The target is an envelope stress response protein of the Asp23/Gls24 family, from Eubacteriales, and the sequence used here may be just one domain of it.

Target sequence: MTILKETELGDISLSNIMFAQVISECFKSEICSGRVFPATKKGRQIGNDQKYSISEFAGHIETEKSFDGESVDLAFSVIVKFGTSIRSLTDALGDDIANQLEKKLGQKPRQIVIRITGVKSRQIARRNLEVIKRYAAH

The binding site lies mainly on helices. One stretch presents the target's Leu14, Ile17, Met18 and Gln21, and another presents Lys103, Lys104 and Leu105, with loop and strand residues nearby. The binder is a nanobody of 117 residues, numbered sequentially along the chain rather than by an antibody scheme.

Starting design: QVQLVESGGGLVQPGGSLRLSCAASRSVFSGASTGWYRQAPGKERESVASHYKDGSTYYADSVKGRFTISRDNAKNTVYLQMNSLKPEDTAVYYCTTYNLSLVEESWGQGTQVTVSS

Predicted complex (target, then binder):
């Protein structure tokens, strides 16, 4: 993986942008739509309910080569709508992301960490919950 | 080892068209995802269009309906057809490839597109 460091203000690796694009499409699924929003680790929503910058979201995706160098681990943060089943949402979201990454980019990640950093009703209440999904390498 | 070479940039009037090409030194596009990125002076680099391994595509909102990414595997070439160009499209355009199963990413050197009266 080649990471570009040419500017501090906007250089983001190609892989993070493609991950953000794929994850963003997964947010549009029936189970996720209107219930999950990209966020920072500190619980700030990226953009608003209707629109957000893919480049900004990509900057809050953490990627790392697995120990054997043959796969990647991902982590990202979301805010969920109050009343959402976190187990049902994260199971569906994680599996959808893994499947779409395999189809579009060539393989499933070894691990996806979904951080729930806020819960939204009228306001965003901060949370610090991590859900870890692991997948066999193919 | 894979070399990517962009071409087709230049100066064009608003409303005009350009077709950018990205040629690879060997057959890499059929097994990879490809993308076009651009960077204007003083701006962060942004994704313009992507052509994924499964044939699906992505377009930035700012270019939807005006730009089309396509791939010719026989020629080892990816294209970006840019229509209805605006001054805001002025940037250096970069071609990239990425294959997650090989954990491999390649970039070209870029081609300048300038849209000006």
């Amino acid at each position: 993986m080649t990471i570009l460091k040419e500017t501090e203000l906007g250089d983001i690796s190609l892989s993070n942008i493609m991950f953000a694009q794929v994850i963003s499409e997964c947010f549009k699924s029936e189970i996720c739509s209107g219930r999950v929003f990209p966020a920072t680790k500190k619980g700030r929503q990226i953009g608003n309910d209707q629109k957000y910058s893919i480049s900004e979201f990509a900057g809050h995706i953490e990627t790392e080569k697995s120990f054997d160098g043959e796969s990647v681990d991902l982590a990202f943060s979301v805010i969920v709508k109050f009343g959402t089943s976190i187990r049902s949402l994260t199971d569906a979201l994680g599996d959808d992301i893994a499947n779409q990454l395999e189809k579009k980019l060539g393989q499933k990640p070894r691990q996806i960490v979904i951080r729930i950093t806020g819960v939204k009703s009228r306001q965003i209440a901060r949370r610090n919950l991590e859900v870890i999904k692991r997948y066999a390498a193919h | 080892q894979v070399q990517l070479v962009e071409s087709g940039g230049g100066l064009v009037q608003p409303g005009g068209s350009l077709r950018l090409s990205c040629a690879a030194s060997r057959s890499v596009f059929s097994g990879a995802s490809t993308g076009w990125y651009r960077q204007a002076p003083g701006k962060e680099r942004e994704s313009v269009a992507s052509h994924y391994k499964d044939g699906s595509t992505y377009y930035a909102d700012s270019v939807k309906g005006r730009f089309t990414i396509s791939r010719d595997n026989a020629k080892n070439t990816v294209y970006l057809q840019m229509n209805s160009l605006k001054p805001e499209d002025t940037a250096v355009y970069y071609c990239t490839t990425y294959n997650l199963s090989l954990v491999e990413e390649s970039w070209g050197q870029g081609t300048q597109v300038t849209v000006s009266s």

Every structure and every effect on binding described here is computed, not measured.

When Ser33 to Met, Ser56 to Thr and Ser101 to Thr are introduced into the starting design, predicted binding improves. In CDR1, Ser33 touches the target's Met18 and hydrogen bonds to its Lys104 backbone, whereas methionine gives up that bond and lies against Leu14, Met18 and Leu105, a suitably hydrophobic patch. Thr56 in CDR2 loses the serine's hydrogen bond to target Lys104, while Thr101 in CDR3 turns a faint contact into a hydrogen bond with target Gln107. The pose shifts, and the binder's Ser47 loses its bond to target Gln21. Credit cannot be divided among the substitutions, and all three are carried forward.

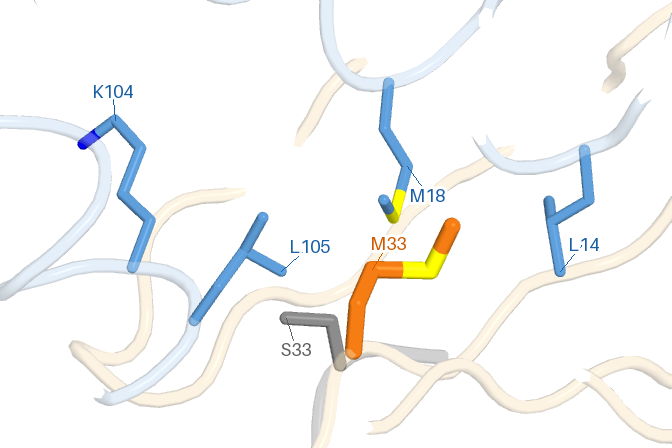
Ser33 to Met beside target Leu14, Met18, Lys104 and Leu105, with the old side chain gray, the new one orange and the target's residues blue. Only one of the repeated predictions is pictured each time, with dashes for its possible hydrogen bonds; some don't hold up in repeat predictions, and the text doesn't count them.

Predicted binding after Asp54 to Asn is greatly reduced. This CDR2 aspartate rests against the target's Lys103 and Lys104 and forms a salt bridge with the latter. With asparagine, the binder cannot be placed with confidence. Because asparagine is nearly the same shape but neutral, the negative charge is probably what matters.

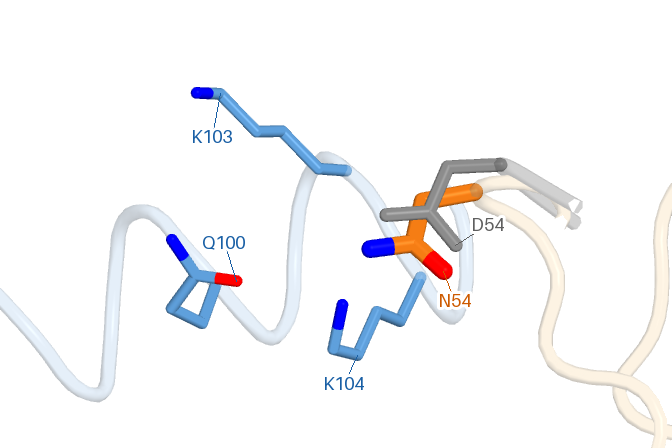
Asp54 to Asn, laid onto the earlier design's pose, near target Lys103 and Lys104.

Relative to the best design so far, Lys53 to Tyr makes modelled binding deteriorate sharply. Both residues at this CDR2 position form a backbone hydrogen bond with target Lys104, and tyrosine also reaches Leu105 and Gly106. However, the pose shifts. Despite new hydrogen bonds elsewhere, the binder's Ser50 loses its bond to target Gln21, Tyr52 leaves Leu105, and Asp54 no longer packs against Lys104. The ring may win its contacts at its neighbours' expense.

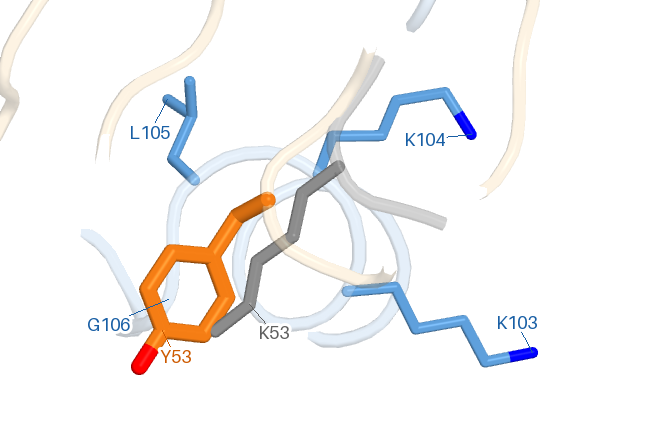
Lys53 to Tyr beside target Lys104, Leu105 and Gly106.

Put simply, Gly31 to Ala, Tyr98 to Phe and Glu105 to Pro are predicted to make the binder stick less tightly. Ala31 in CDR1 loses the glycine's light touch on target Leu105. In CDR3, Phe98 keeps the target's Met18 but trades Leu14 and Ser15 for Leu105, and Pro105 meets Leu14 as the glutamate does. The pose moves, breaking the bond from binder Thr101 to target Gln107. Proline may constrain the loop, but no substitution is tested alone.

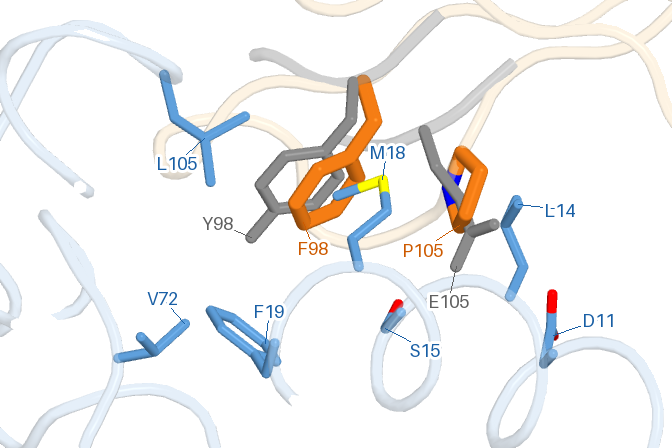
Tyr98 to Phe and Glu105 to Pro near target Leu14, Ser15, Met18 and Leu105.

When Asp54 to Tyr is introduced, predicted binding is severely weakened, and no reliable pose emerges. A bulky neutral ring cannot replace the salt bridge to target Lys104, which again suggests a need for the charge.

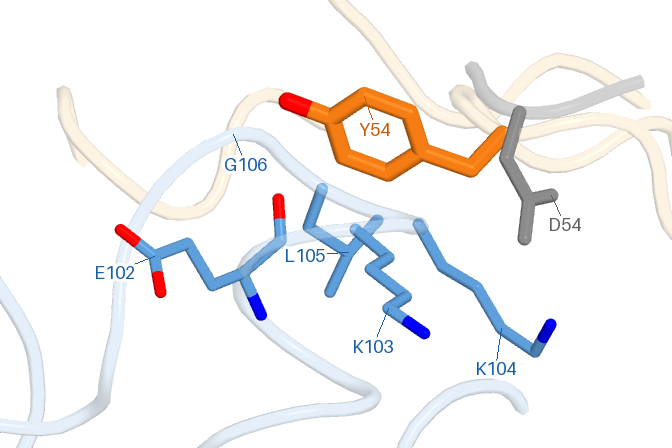
Asp54 to Tyr, laid onto the earlier design's pose, near target Lys103, Lys104 and Leu105.

After Thr56 to Glu, Tyr58 to Ile and Tyr98 to Glu, computed binding is much reduced. Thr56 only grazes target Lys104, but Tyr58 in CDR2 lies against Gln21, and Tyr98 covers Leu14, Ser15 and Met18. The variant has no dependable pose from which to read new contacts. Putting a charge beside that largely hydrophobic patch could be costly, as could removing the ring at 58.

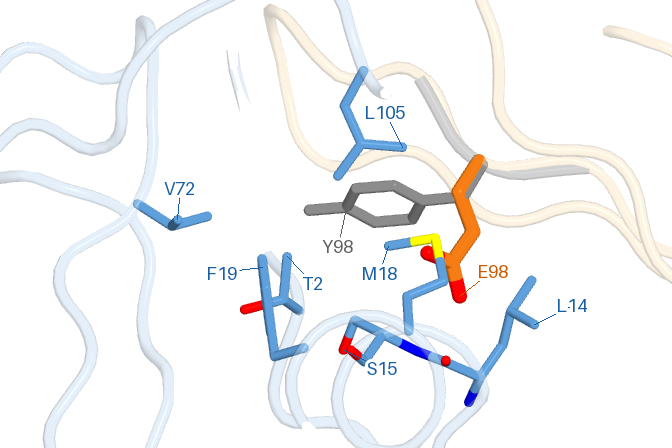
Tyr98 to Glu, laid onto the earlier design's pose, near target Leu14, Ser15 and Met18.

With Tyr52 to Met, predicted binding deteriorates greatly. This CDR2 tyrosine bridges both helical stretches, touching the target's Met18, Val22, Lys104 and Leu105 while hydrogen bonding to Gln21. Methionine retains only Met18 and Lys104, and the binder's Tyr98 also loses contact with Met18. The position seems to need a broad ring with a polar tip, and a flexible methionine offers neither.

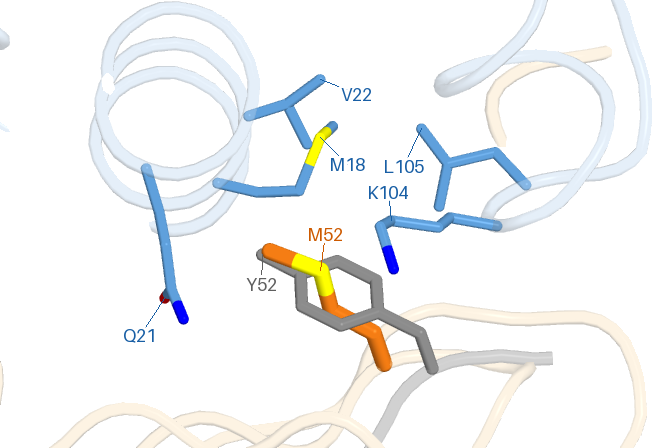
Tyr52 to Met among target Met18, Gln21, Val22, Lys104 and Leu105.

Together, Met33 to Leu, Leu100 to Ile and Val103 to Ile are expected to loosen the binder's hold. Leu33 keeps the target's Met18 and Leu105 but misses Leu14. In CDR3, Ile100 keeps target Val72 and Leu105 but loses Gln107, while Ile103 meets Lys65, Ser71 and Val72 just as valine does. All three stay hydrophobic, so shape is the likelier problem, though at which position is unclear.

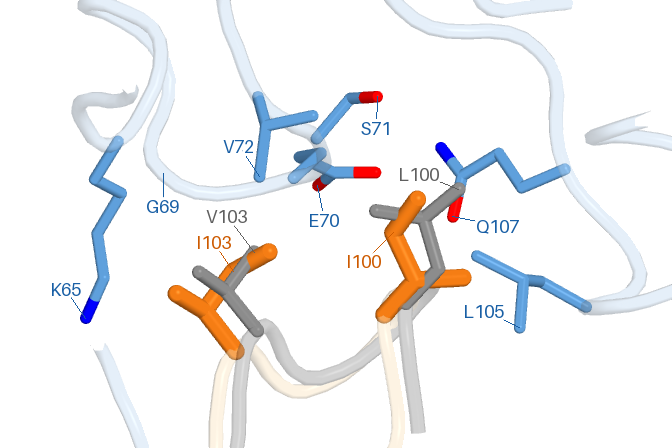
Val103 to Ile and Leu100 to Ile near target Lys65, Ser71, Val72, Leu105 and Gln107.

When Tyr58 to Phe, Tyr98 to Met and Thr101 to Lys are introduced, modelled binding weakens. Phe58 and Met98 keep the same target partners as the tyrosines. Lys101, however, gives up the hydrogen bond to target Gln107 and only brushes that residue and Gly69, Glu70 and Ser71. The pose shifts, and binder Ser50 loses its bond to target Gln21. The missing hydrogen bonds are a plausible cause.

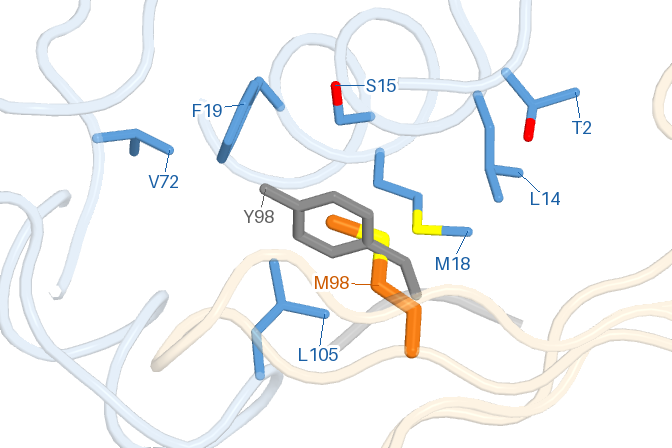
Tyr98 to Met near target Leu14, Ser15 and Met18.

Predicted binding after Glu105 to Lys is reduced. The glutamate lies against target Leu14, which lysine scarcely reaches. In the shifted pose, binder Tyr58 gains contact with target Ile17, but Met33 and Tyr52 both leave target Leu105, and Ser50 loses its bond to Gln21. The contacts do not show why reversing this charge moves the binder.

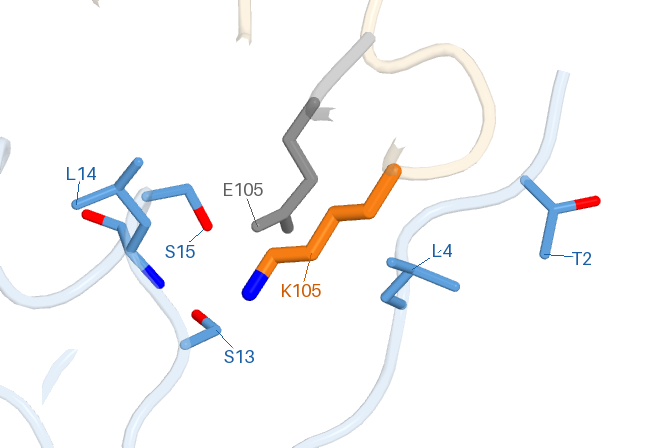
Glu105 to Lys near target Thr2, Leu14 and Ser15.

For Asp54 to Arg, computed binding deteriorates steeply, and the model finds no convincing placement. Arginine removes the salt bridge and would bring a positive charge up to the target's Lys103 and Lys104. Like asparagine and tyrosine, it lacks the negative charge that appears to anchor CDR2.

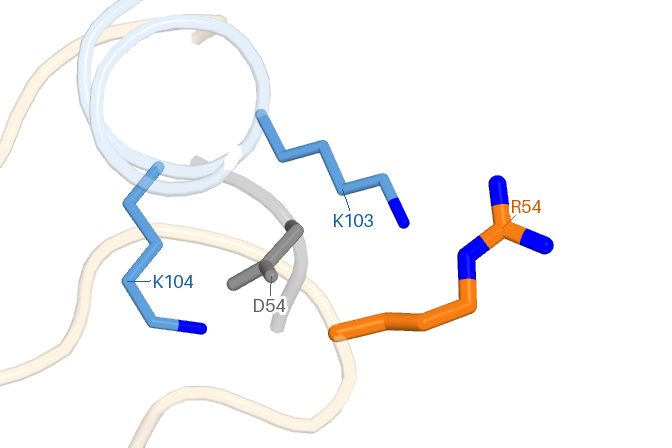
Asp54 to Arg, laid onto the earlier design's pose, beside target Lys103 and Lys104.

In short, Tyr58 to Trp is predicted to make the binder stick far more tightly. Tyrosine contacts only the target's Gln21, while the larger indole ring spans Gln21, Glu25 and Ile54, probably burying more surface. The pose shifts and engages more of the framework: binder Tyr37 reaches target Leu4, Glu44 meets Lys5, and Ser47 regains its hydrogen bond to Gln21. In CDR3, Leu100 loses target Val72, and Val103 loses Lys65 and Ser71. This variant becomes the best design so far.

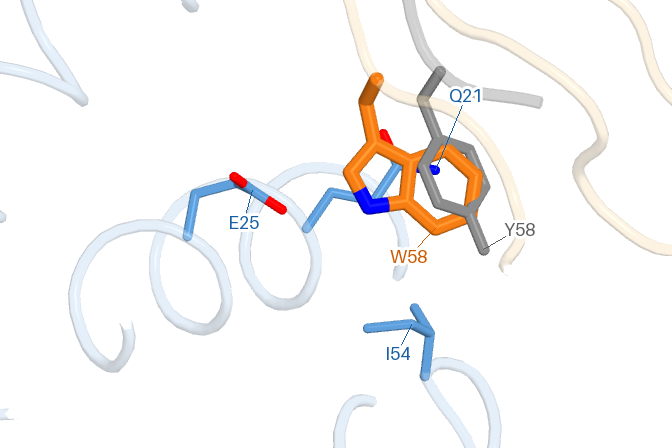
Tyr58 to Trp beside target Gln21, Glu25 and Ile54.

When Ser50 to Tyr, Tyr98 to Trp and Glu105 to Met are introduced into that design, predicted binding is much weakened. Tyr50 in CDR2 exchanges the serine's hydrogen bond with target Gln21 for one to the Leu14 backbone, and presses on Ile17 and Met18. Trp98 keeps only target Met18. Glu105, which by now touches the target's Met1 and hydrogen bonds to Thr2, becomes a methionine touching just Leu14. The pose shifts, and although binder Arg45 gains a salt bridge to target Asp11, the three framework contacts gained with Trp58 disappear. The larger rings may crowd the helix, but the lost polar bonds could matter as much.

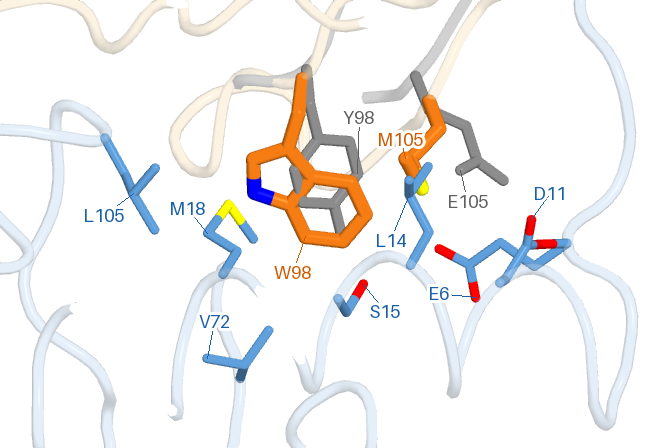
Glu105 to Met and Tyr98 to Trp near target Leu14, Ser15 and Met18, with the old binder laid onto the new pose.

After Met33 to Val, Thr34 to Ser and Tyr98 to Ser, computed binding is improved. Val33 preserves the methionine's contacts with target Met18 and Leu105, and position 34 in CDR1 has no lasting target contact either way. Ser98 only skims target Leu14 and Met18, giving up the tyrosine's packing. Meanwhile binder Tyr52 gains target Val22, Leu100 gains Met18, and Thr101 bonds to the Gly106 backbone. Smaller side chains may let these neighbours settle closer, though none can be credited individually. All three substitutions are kept.

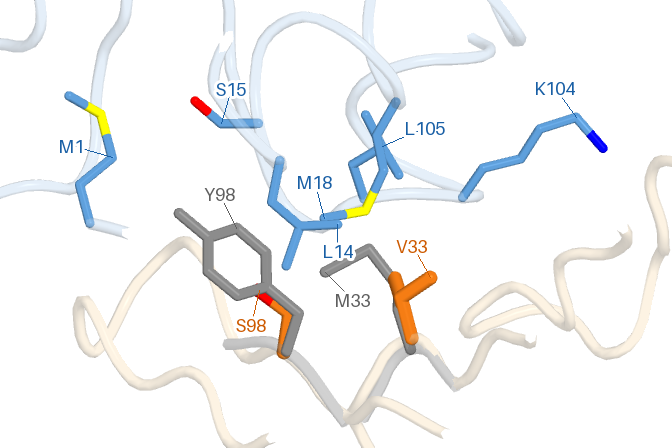
Met33 to Val and Tyr98 to Ser near target Leu14, Met18 and Leu105.

With Trp58 to Asp, Leu100 to Val and Glu105 to His, predicted binding deteriorates drastically, leaving no trustworthy pose. Aspartate removes the broad ring and would put a negative charge near target Glu25. Valine shortens a leucine that reaches the target's Ser15, Met18, Leu105 and Gln107, and histidine replaces the glutamate bonded to Thr2. Any of these could be responsible.

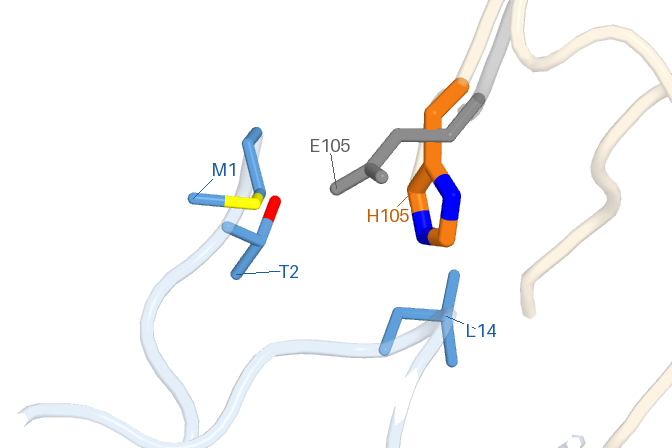
Glu105 to His, laid onto the earlier design's pose, near target Met1, Thr2 and Leu14.

The best design overall differs from the start at Val33, Ser34, Thr56, Trp58, Ser98 and Thr101. It is predicted to bind far better than the starting design, and its interface is modelled with confidence.

Final design: QVQLVESGGGLVQPGGSLRLSCAASRSVFSGAVSGWYRQAPGKERESVASHYKDGTTWYADSVKGRFTISRDNAKNTVYLQMNSLKPEDTAVYYCTTSNLTLVEESWGQGTQVTVSS

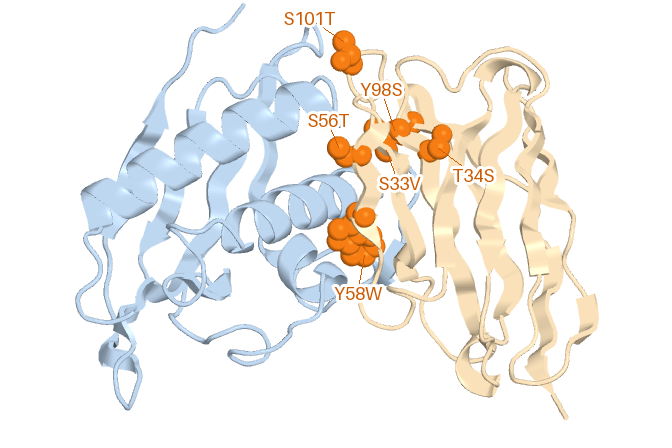
The whole final complex, with the target pale blue, the binder pale orange and the side chains that differ from the start as orange spheres.

For this target, the predictions favor a binder anchored by CDR2. The clearest evidence, from single substitutions, supports aspartate at 54 against target Lys104, tyrosine at 52 bridging Gln21 and Leu105, and tryptophan at 58 covering Gln21, Glu25 and Ile54. It also supports lysine over tyrosine at 53, and glutamate over lysine at 105.

Less directly, the predictions favor serines at 47 and 50 to hydrogen bond with target Gln21, a hydrophobic residue at 33 and leucine at 100 against Met18 and Leu105, and threonine at 101 to bond with Gly106 and Gln107. Position 98 can be small. In the framework, Tyr37 and Trp107 cover target Leu4 and Leu14, and Glu44 forms a salt bridge with Lys5. The changes to avoid are neutralizing or reversing the charge at 54, removing the ring at 52, and adding bulk that appears to push neighbouring residues off their partners.